# Editing a minibinder against a Paenibacillaceae virion structural protein

The target was a virion structural protein from Paenibacillaceae, or possibly one domain of it: MADIVSIVAGISYSTRASYIHVIDSNIAFPGLVVGARPAPVVASMIDAGFTLIEYGGNGNVTNYLLTRQSVVPPTCSPLEPFEGRLNTTVTVTTAAGTETGTLLYVGEDYVQLLESNGDVLLIPAYSIESVI

The starting design was a 79-residue minibinder: GPAPPGRREVVVRLTLLDADGRPVAPPARYRAWVALDGRPEYVVFEPLDQARRIRRRAARVRVEPLPPEEARKPPDYLN

Here is the predicted structure of the unmutated complex.
Amino acid sequence: MADIVSIVAGISYSTRASYIHVIDSNIAFPGLVVGARPAPVVASMIDAGFTLIEYGGNGNVTNYLLTRQSVVPPTCSPLEPFEGRLNTTVTVTTAAGTETGTLLYVGEDYVQLLESNGDVLLIPAYSIESVI
Amino acid sequence: GPAPPGRREVVVRLTLLDADGRPVAPPARYRAWVALDGRPEYVVFEPLDQARRIRRRAARVRVEPLPPEEARKPPDYLN
């Protein structure tokens, strides 16, 4: 599966510098946000294995199209929904019930939640049916 | 009163493991939930007082059902 990122940048009349206006991407990438300077972000993406396959524009607008073959195996893990959610509230459904708490830890085959009453739940990955 | 549909509280043996599957601490008994429809599913609860003292984050875990005699005894964290 390929990672595809399209960036449209334009010149701000007040600063006379180029800034990202629009991002159309199937992935998140550090620093890839509207308002960022495109050159540093694009350079970082090339360093991360992206290929810049299109660069163009019309006067004040510049387009970047980058692609990378995904180097991360396309495996679904029952713990994948917890990526980036540490210290946030999650709701986990198991056959034994639905539990809500703050995500404290993600191991290789389990997670830990802190419930509002102070209990820590340890939930094995094989028990997880869904995550909200 | 009768237990709510969906789950039952049991006692399990929990072993914290490193990435190679070796114990990092002695196994201990904890409260857990099992689905009433007969599927062997577990949600393990750590006691509140142990939650404050547990700083070790193991890579993996093992949850085991206890024999009936052992399951009737109170969990270790209730001492």

The binder lay along target strand residues V120 to L122, with flanking contacts around T94 to E99, Y105 to Q112, S127 and E129. All structures and binding effects described here were computed, and none was measured. Every edit refers to the binder, and the starting design served as the first lead.

## 1. R7L, V44N and L48H

Built from the current lead, the R7L/V44N/L48H variant was predicted to be a much weaker binder. It had no reliable pose. R7L removed the charge that paired with target E99, V44N put a polar group against target L122, and L48H changed a helix residue beside target G118. Either of the first two could plausibly have hurt.

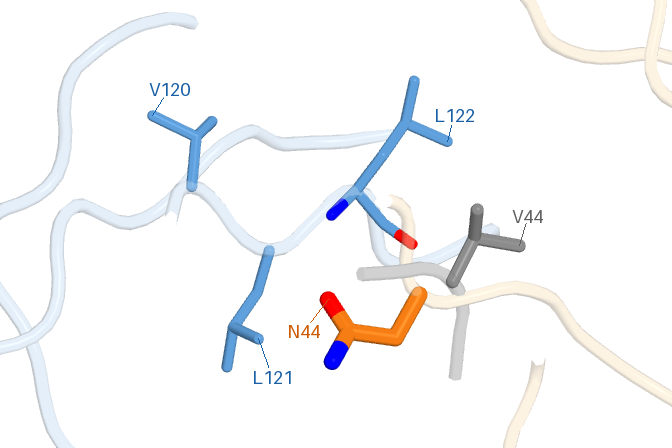
V44N overlaid on the earlier pose near target V120, L121 and L122, with the old side chain gray, the new one orange and target residues blue. The close-ups each come from a single predicted structure, whose polar contacts are dashed; the text follows the consensus of the predictions, so the two can differ.

## 2. L14K, R39D and V44L

For the L14K/R39D/V44L variant, predicted binding deteriorated sharply, leaving no dependable pose. L14 and V44 had both rested on target L122, so the edits brought charge and extra bulk to a hydrophobic patch. R39D also replaced the salt bridge to target E129 with potential repulsion.

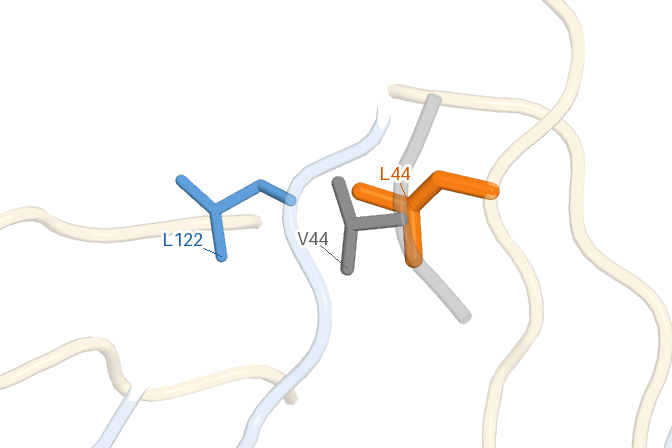
V44L overlaid on the earlier pose beside target L122.

## 3. R31K and V61L

Relative to the current lead, R31K and V61L made a far poorer binder in the model, with no trustworthy placement. R31 had lacked a steady contact, whereas V61 had nestled against target Y110 and L122 and hydrogen-bonded through its backbone to D109. Leucine may have fitted that strand position badly.

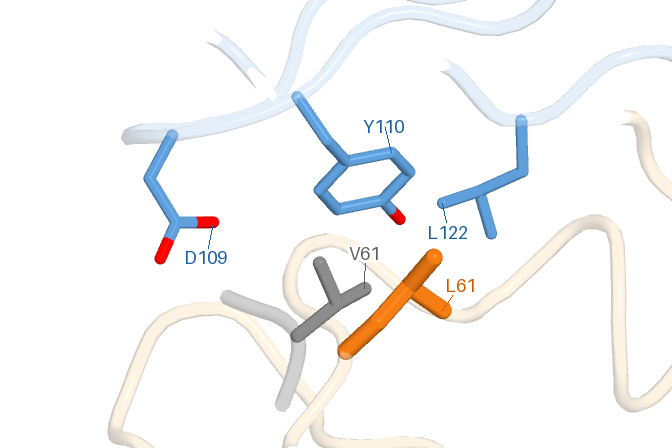
V61L overlaid on the earlier pose near target D109, Y110 and L122.

## 4. R31E and R39E

The R31E/R39E variant, built from the current lead, was expected to bind much more weakly. Its pose was uncertain. With R31 making no steady contact, the likelier cause was again an acid at position 39, facing target E129.

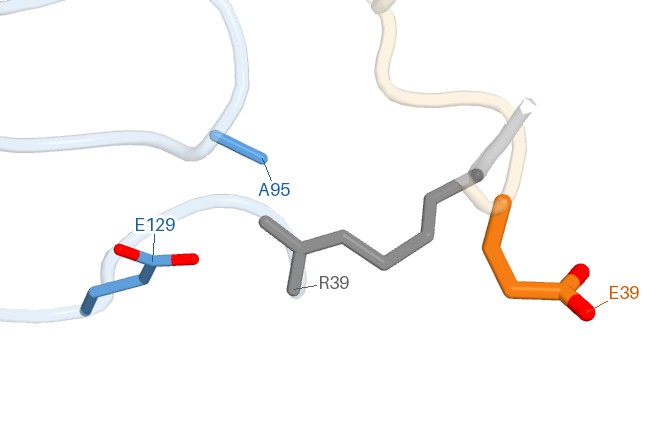
R39E overlaid on the earlier pose near target A95 and E129.

## 5. L14F and V43I

With L14F and V43I, computed binding deteriorated. F14 kept the contact with target L122, but I43 lost valine's packing on target T94 and only grazed L122 and I123. Binder R7 gained a contact with target G97. The longer side chain at 43 may have seated less well.

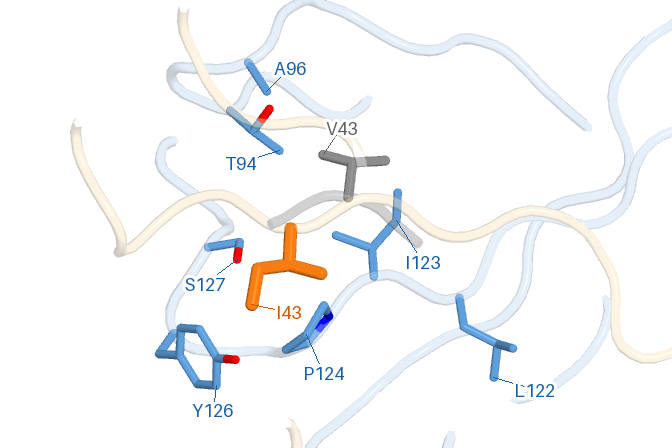
V43I among target T94, L122, I123 and neighboring residues.

## 6. A59P and V61H

Against the current lead, A59P and V61H gave a far poorer predicted binder, with no credible pose. A59 had shared a backbone hydrogen bond with target E108, which proline, lacking an amide hydrogen, could have disrupted. H61 brought a polar ring to the hydrophobic contact with target Y110 and L122.

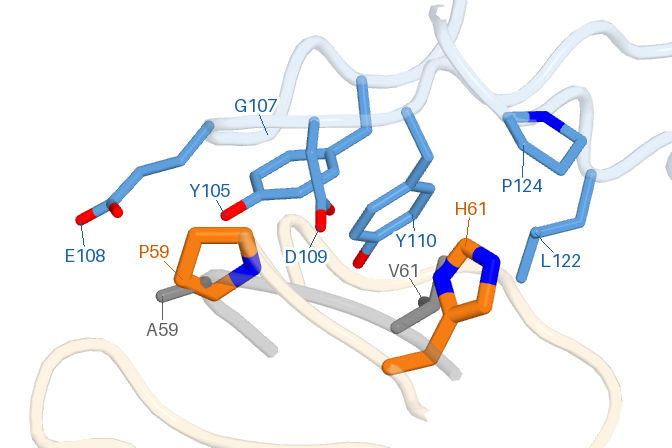
A59P and V61H overlaid on the earlier pose near target E108, D109, Y110 and L122.

## 7. A35W and A59W

Built from the current lead, the A35W/A59W variant was modelled as a much weaker binder. No pose was convincing. The alanines had sat against target A95 and E108, respectively, and one or both sites probably lacked room for tryptophan.

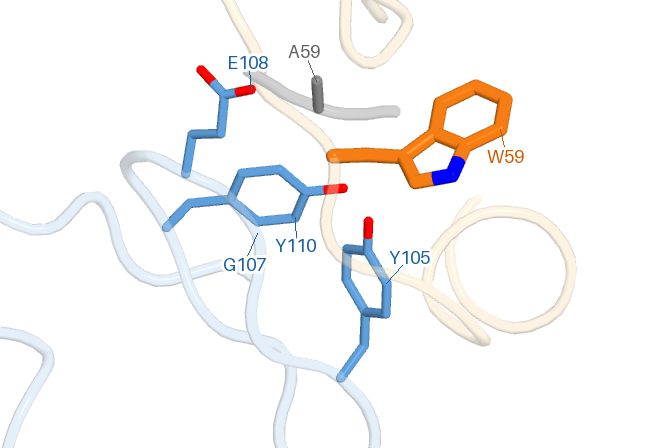
A59W overlaid on the earlier pose near target Y105, G107, E108 and Y110.

## 8. A35V and R60I

For the A35V/R60I variant, predicted binding fell steeply and the pose became unreliable. Valine added bulk beside target A95, while isoleucine replaced an arginine lying against target E108 and D109. That acidic pair presumably preferred a flexible, polar neighbor.

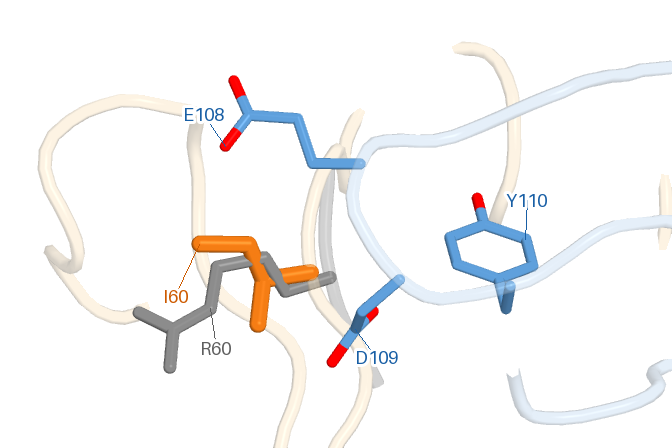
R60I beside target E108, D109 and Y110.

## 9. V34T and K73L

Relative to the current lead, V34T and K73L made a better predicted binder. Strand residue 34 only brushed target A96 before and after, and loop residue 73 had no steady contact in either form, so the contacts did not explain the gain. Both edits were carried forward in the new lead.

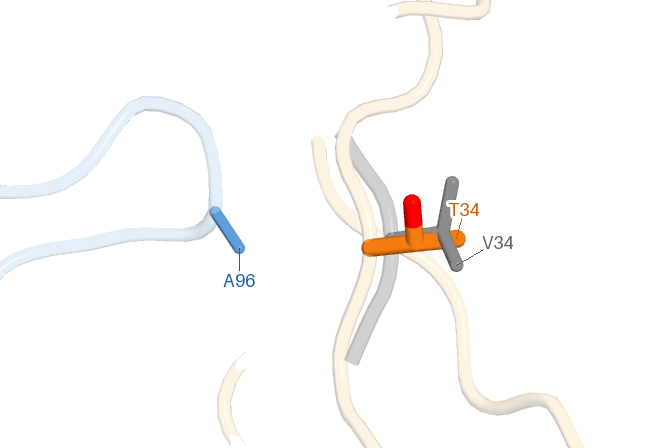
V34T near target A96, with the old binder overlaid on the new pose.

## 10. F45W and R60Y

The F45W/R60Y variant, built from the current lead, was predicted to bind much more weakly. W45 lost phenylalanine's packing on target L121. Y60 stayed against target E108 and D109 but gave up the salt bridge to E108. The pose shifted, and binder V44 and E46 lost their packing on target L122 and V120, suggesting a disturbed central segment.

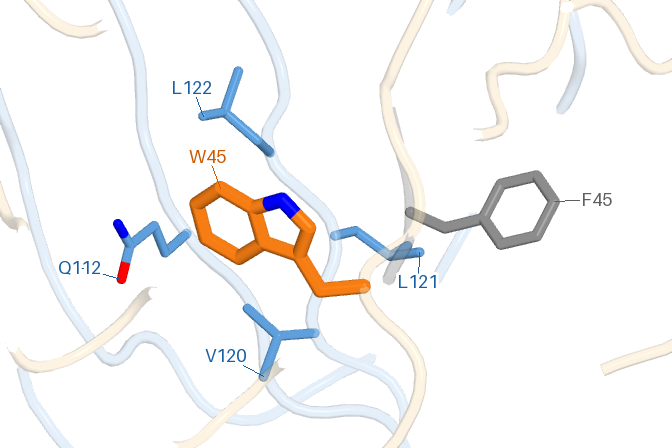
F45W near target Q112, V120, L121 and L122.

## 11. L48R and R60N

With L48R and R60N, predicted binding was essentially unchanged. N60 traded the salt bridge to target E108 for a hydrogen bond. R48, unlike the lead's leucine, reached target G118 and made a backbone hydrogen bond with D119. A polar residue at 60 thus seemed tolerable, although R48 may have compensated. Neither edit was kept.

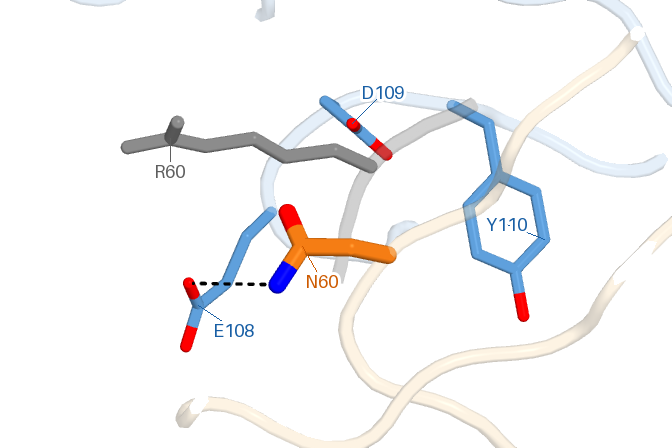
R60N beside target E108, D109 and Y110.

## 12. R55Y and R56L

Compared with the current lead, R55Y and R56L made a far poorer binder in the model. These helix arginines had made little or no contact. Y55 hydrogen-bonded to target D109 and lay against Y110, L122 and P124, while L56 skimmed target Y126. Those contacts belonged to a different pose, however, so they did not reinforce the original interface.

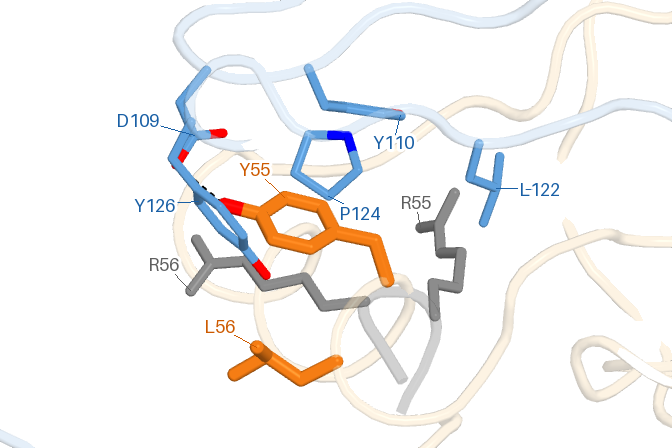
R55Y and R56L near target D109, Y110, L122, P124 and Y126, with the old binder overlaid on the new pose.

## 13. Y30F and L48E

Built from the current lead, the Y30F/L48E variant was the stronger predicted binder. Neither position held a steady contact before or after. Elsewhere, binder I54 settled onto target L122 as L14 left it, and R55 gained packing and a hydrogen bond with target Q112. The helix may have seated better. Both edits were carried forward.

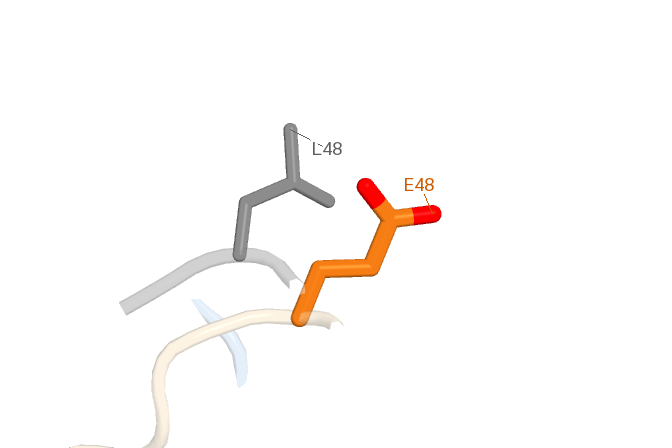
L48E, with the old binder overlaid on the new pose and no target residue near enough to draw.

## 14. R31Y, F45R and E46P

For the R31Y/F45R/E46P variant, computed binding improved. Position 31 remained without a steady contact. R45 only grazed target L121, where phenylalanine had packed, but binder W33 now reached it. P46 gave up hydrogen bonds to target Q112 and the V120 backbone, and lay across V120, L121 and L122. A rigid, nonpolar ring plausibly suited that surface, though no edit was isolated. All three entered the lead.

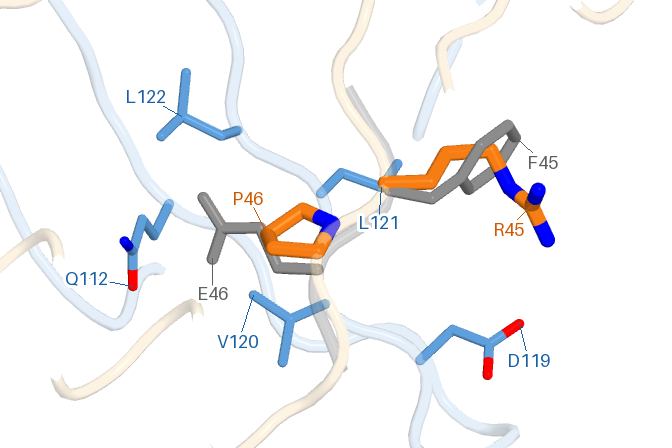
E46P and F45R near target Q112, D119, V120, L121 and L122.

## 15. R39N, E41K and A51S

Relative to the current lead, R39N, E41K and A51S made an equivalent predicted binder. N39 lost the salt bridge to target E129, but K41 removed a like charge near that residue and hydrogen-bonded to the backbone of target Y126, which binder V63 released. These effects may have cancelled. S51 kept alanine's contacts with target Q112 and V120. The lead was unchanged.

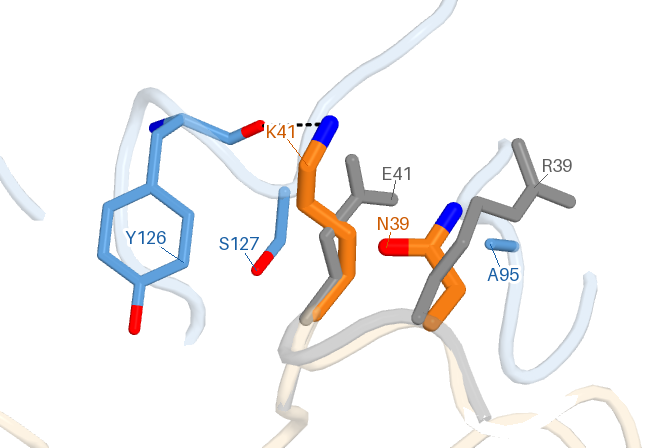
E41K and R39N near target A95, Y126 and S127, with the old binder overlaid on the new pose.

## 16. A51E, A58N and R60Y

The A51E/A58N/R60Y variant, built from the current lead, was expected to bind much more weakly. It lacked a reliable pose. Glutamate brought charge and length against target V120, asparagine altered a loop residue whose backbone bonded to target Y110, and tyrosine removed a salt bridge to target D109. Any of these could have contributed.

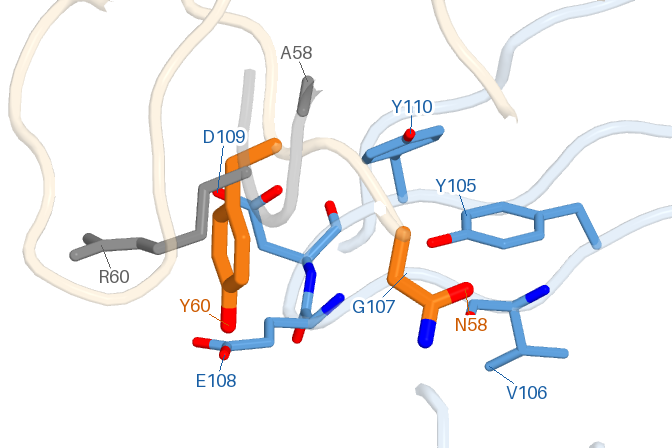
R60Y and A58N overlaid on the earlier pose along target Y105 to Y110.

## 17. V43Y and V61F

With V43Y and V61F, predicted binding deteriorated sharply. Y43 gained a hydrogen bond to target T94 but left L121 and I123, while F61 exchanged target L122 for P124. The pose shifted, and binder W33, A35 and R39 lost contacts with target E99, A95 and E129, respectively. The rings were probably too large for the valines' spaces.

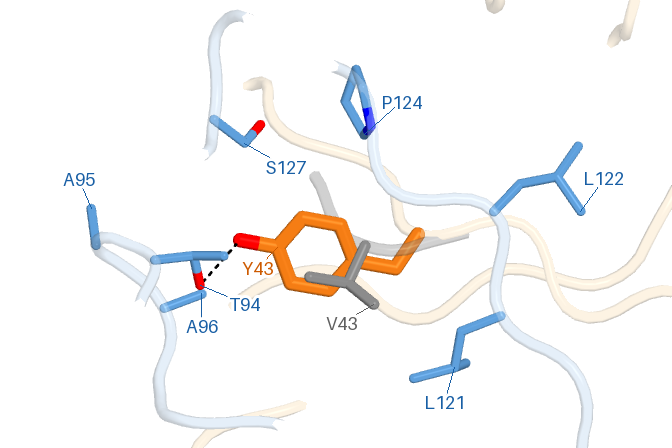
V43Y among target T94, A95, A96, L121 and neighboring residues.

## 18. E41Y and R55Y

Against the current lead, E41Y and R55Y gave a far poorer modelled binder. Y41 removed a like charge near target E129 and added a hydrogen bond to T94. Y55, however, lost arginine's hold on target Q112 and lay on L104 and Y105, while binder V63 lost its bond to target Y126. Both variants containing R55Y fared badly, making it a suspect.

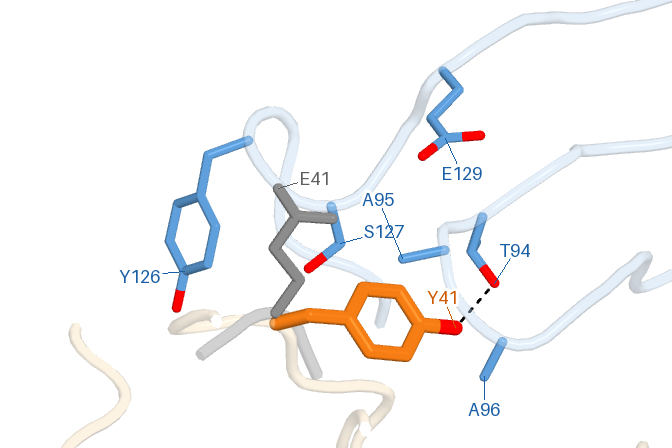
E41Y near target T94, A95, A96, Y126, S127 and E129.

## What this target wants

The best design was variant 14, carrying Y30F, R31Y, V34T, F45R, E46P, L48E and K73L. It had a confidently modelled interface and far better predicted binding than the start.

Its sequence was: GPAPPGRREVVVRLTLLDADGRPVAPPARFYAWTALDGRPEYVVRPPEDQARRIRRRAARVRVEPLPPEEARLPPDYLN

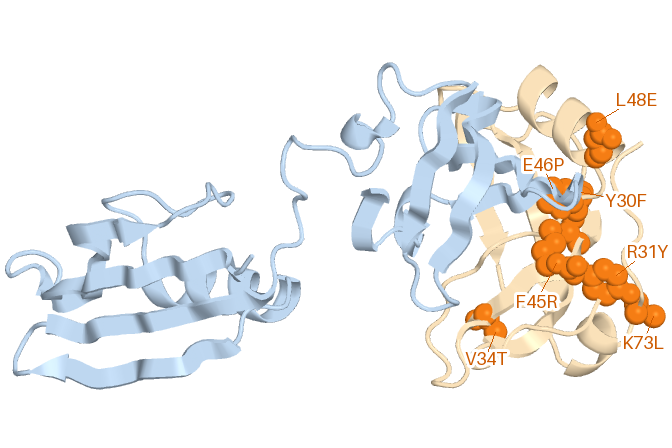
The final complex, with the target pale blue, the binder pale orange and side chains that differ from the start as orange spheres.

Because edits always came in groups, preferences at single positions remained inferences. The predictions favored compact hydrophobic side chains at binder V43, V44, P46 and V61, joined by W33 and I54, covering target V120 to I123 and Y110. Backbone hydrogen bonds from binder V44, A59 and V61 to target L122, E108 and D109 held this arrangement in register.

Around that core, the predictions favored small residues at binder 35, 51 and 59, and arginines at 7, 39 and 55, facing target E99, E129 and Q112. Asparagine at 39 was tolerated in a variant that also carried K41. Position 60 appeared to need a polar residue, arginine or asparagine, beside target E108 and D109.

They disfavored larger replacements for the three valines, acids at 39, isoleucine or tyrosine at 60, and tyrosine at 55. Aromatic edits that added hydrogen bonds still accompanied large predicted losses, whereas two of the gains came from positions with little or no target contact.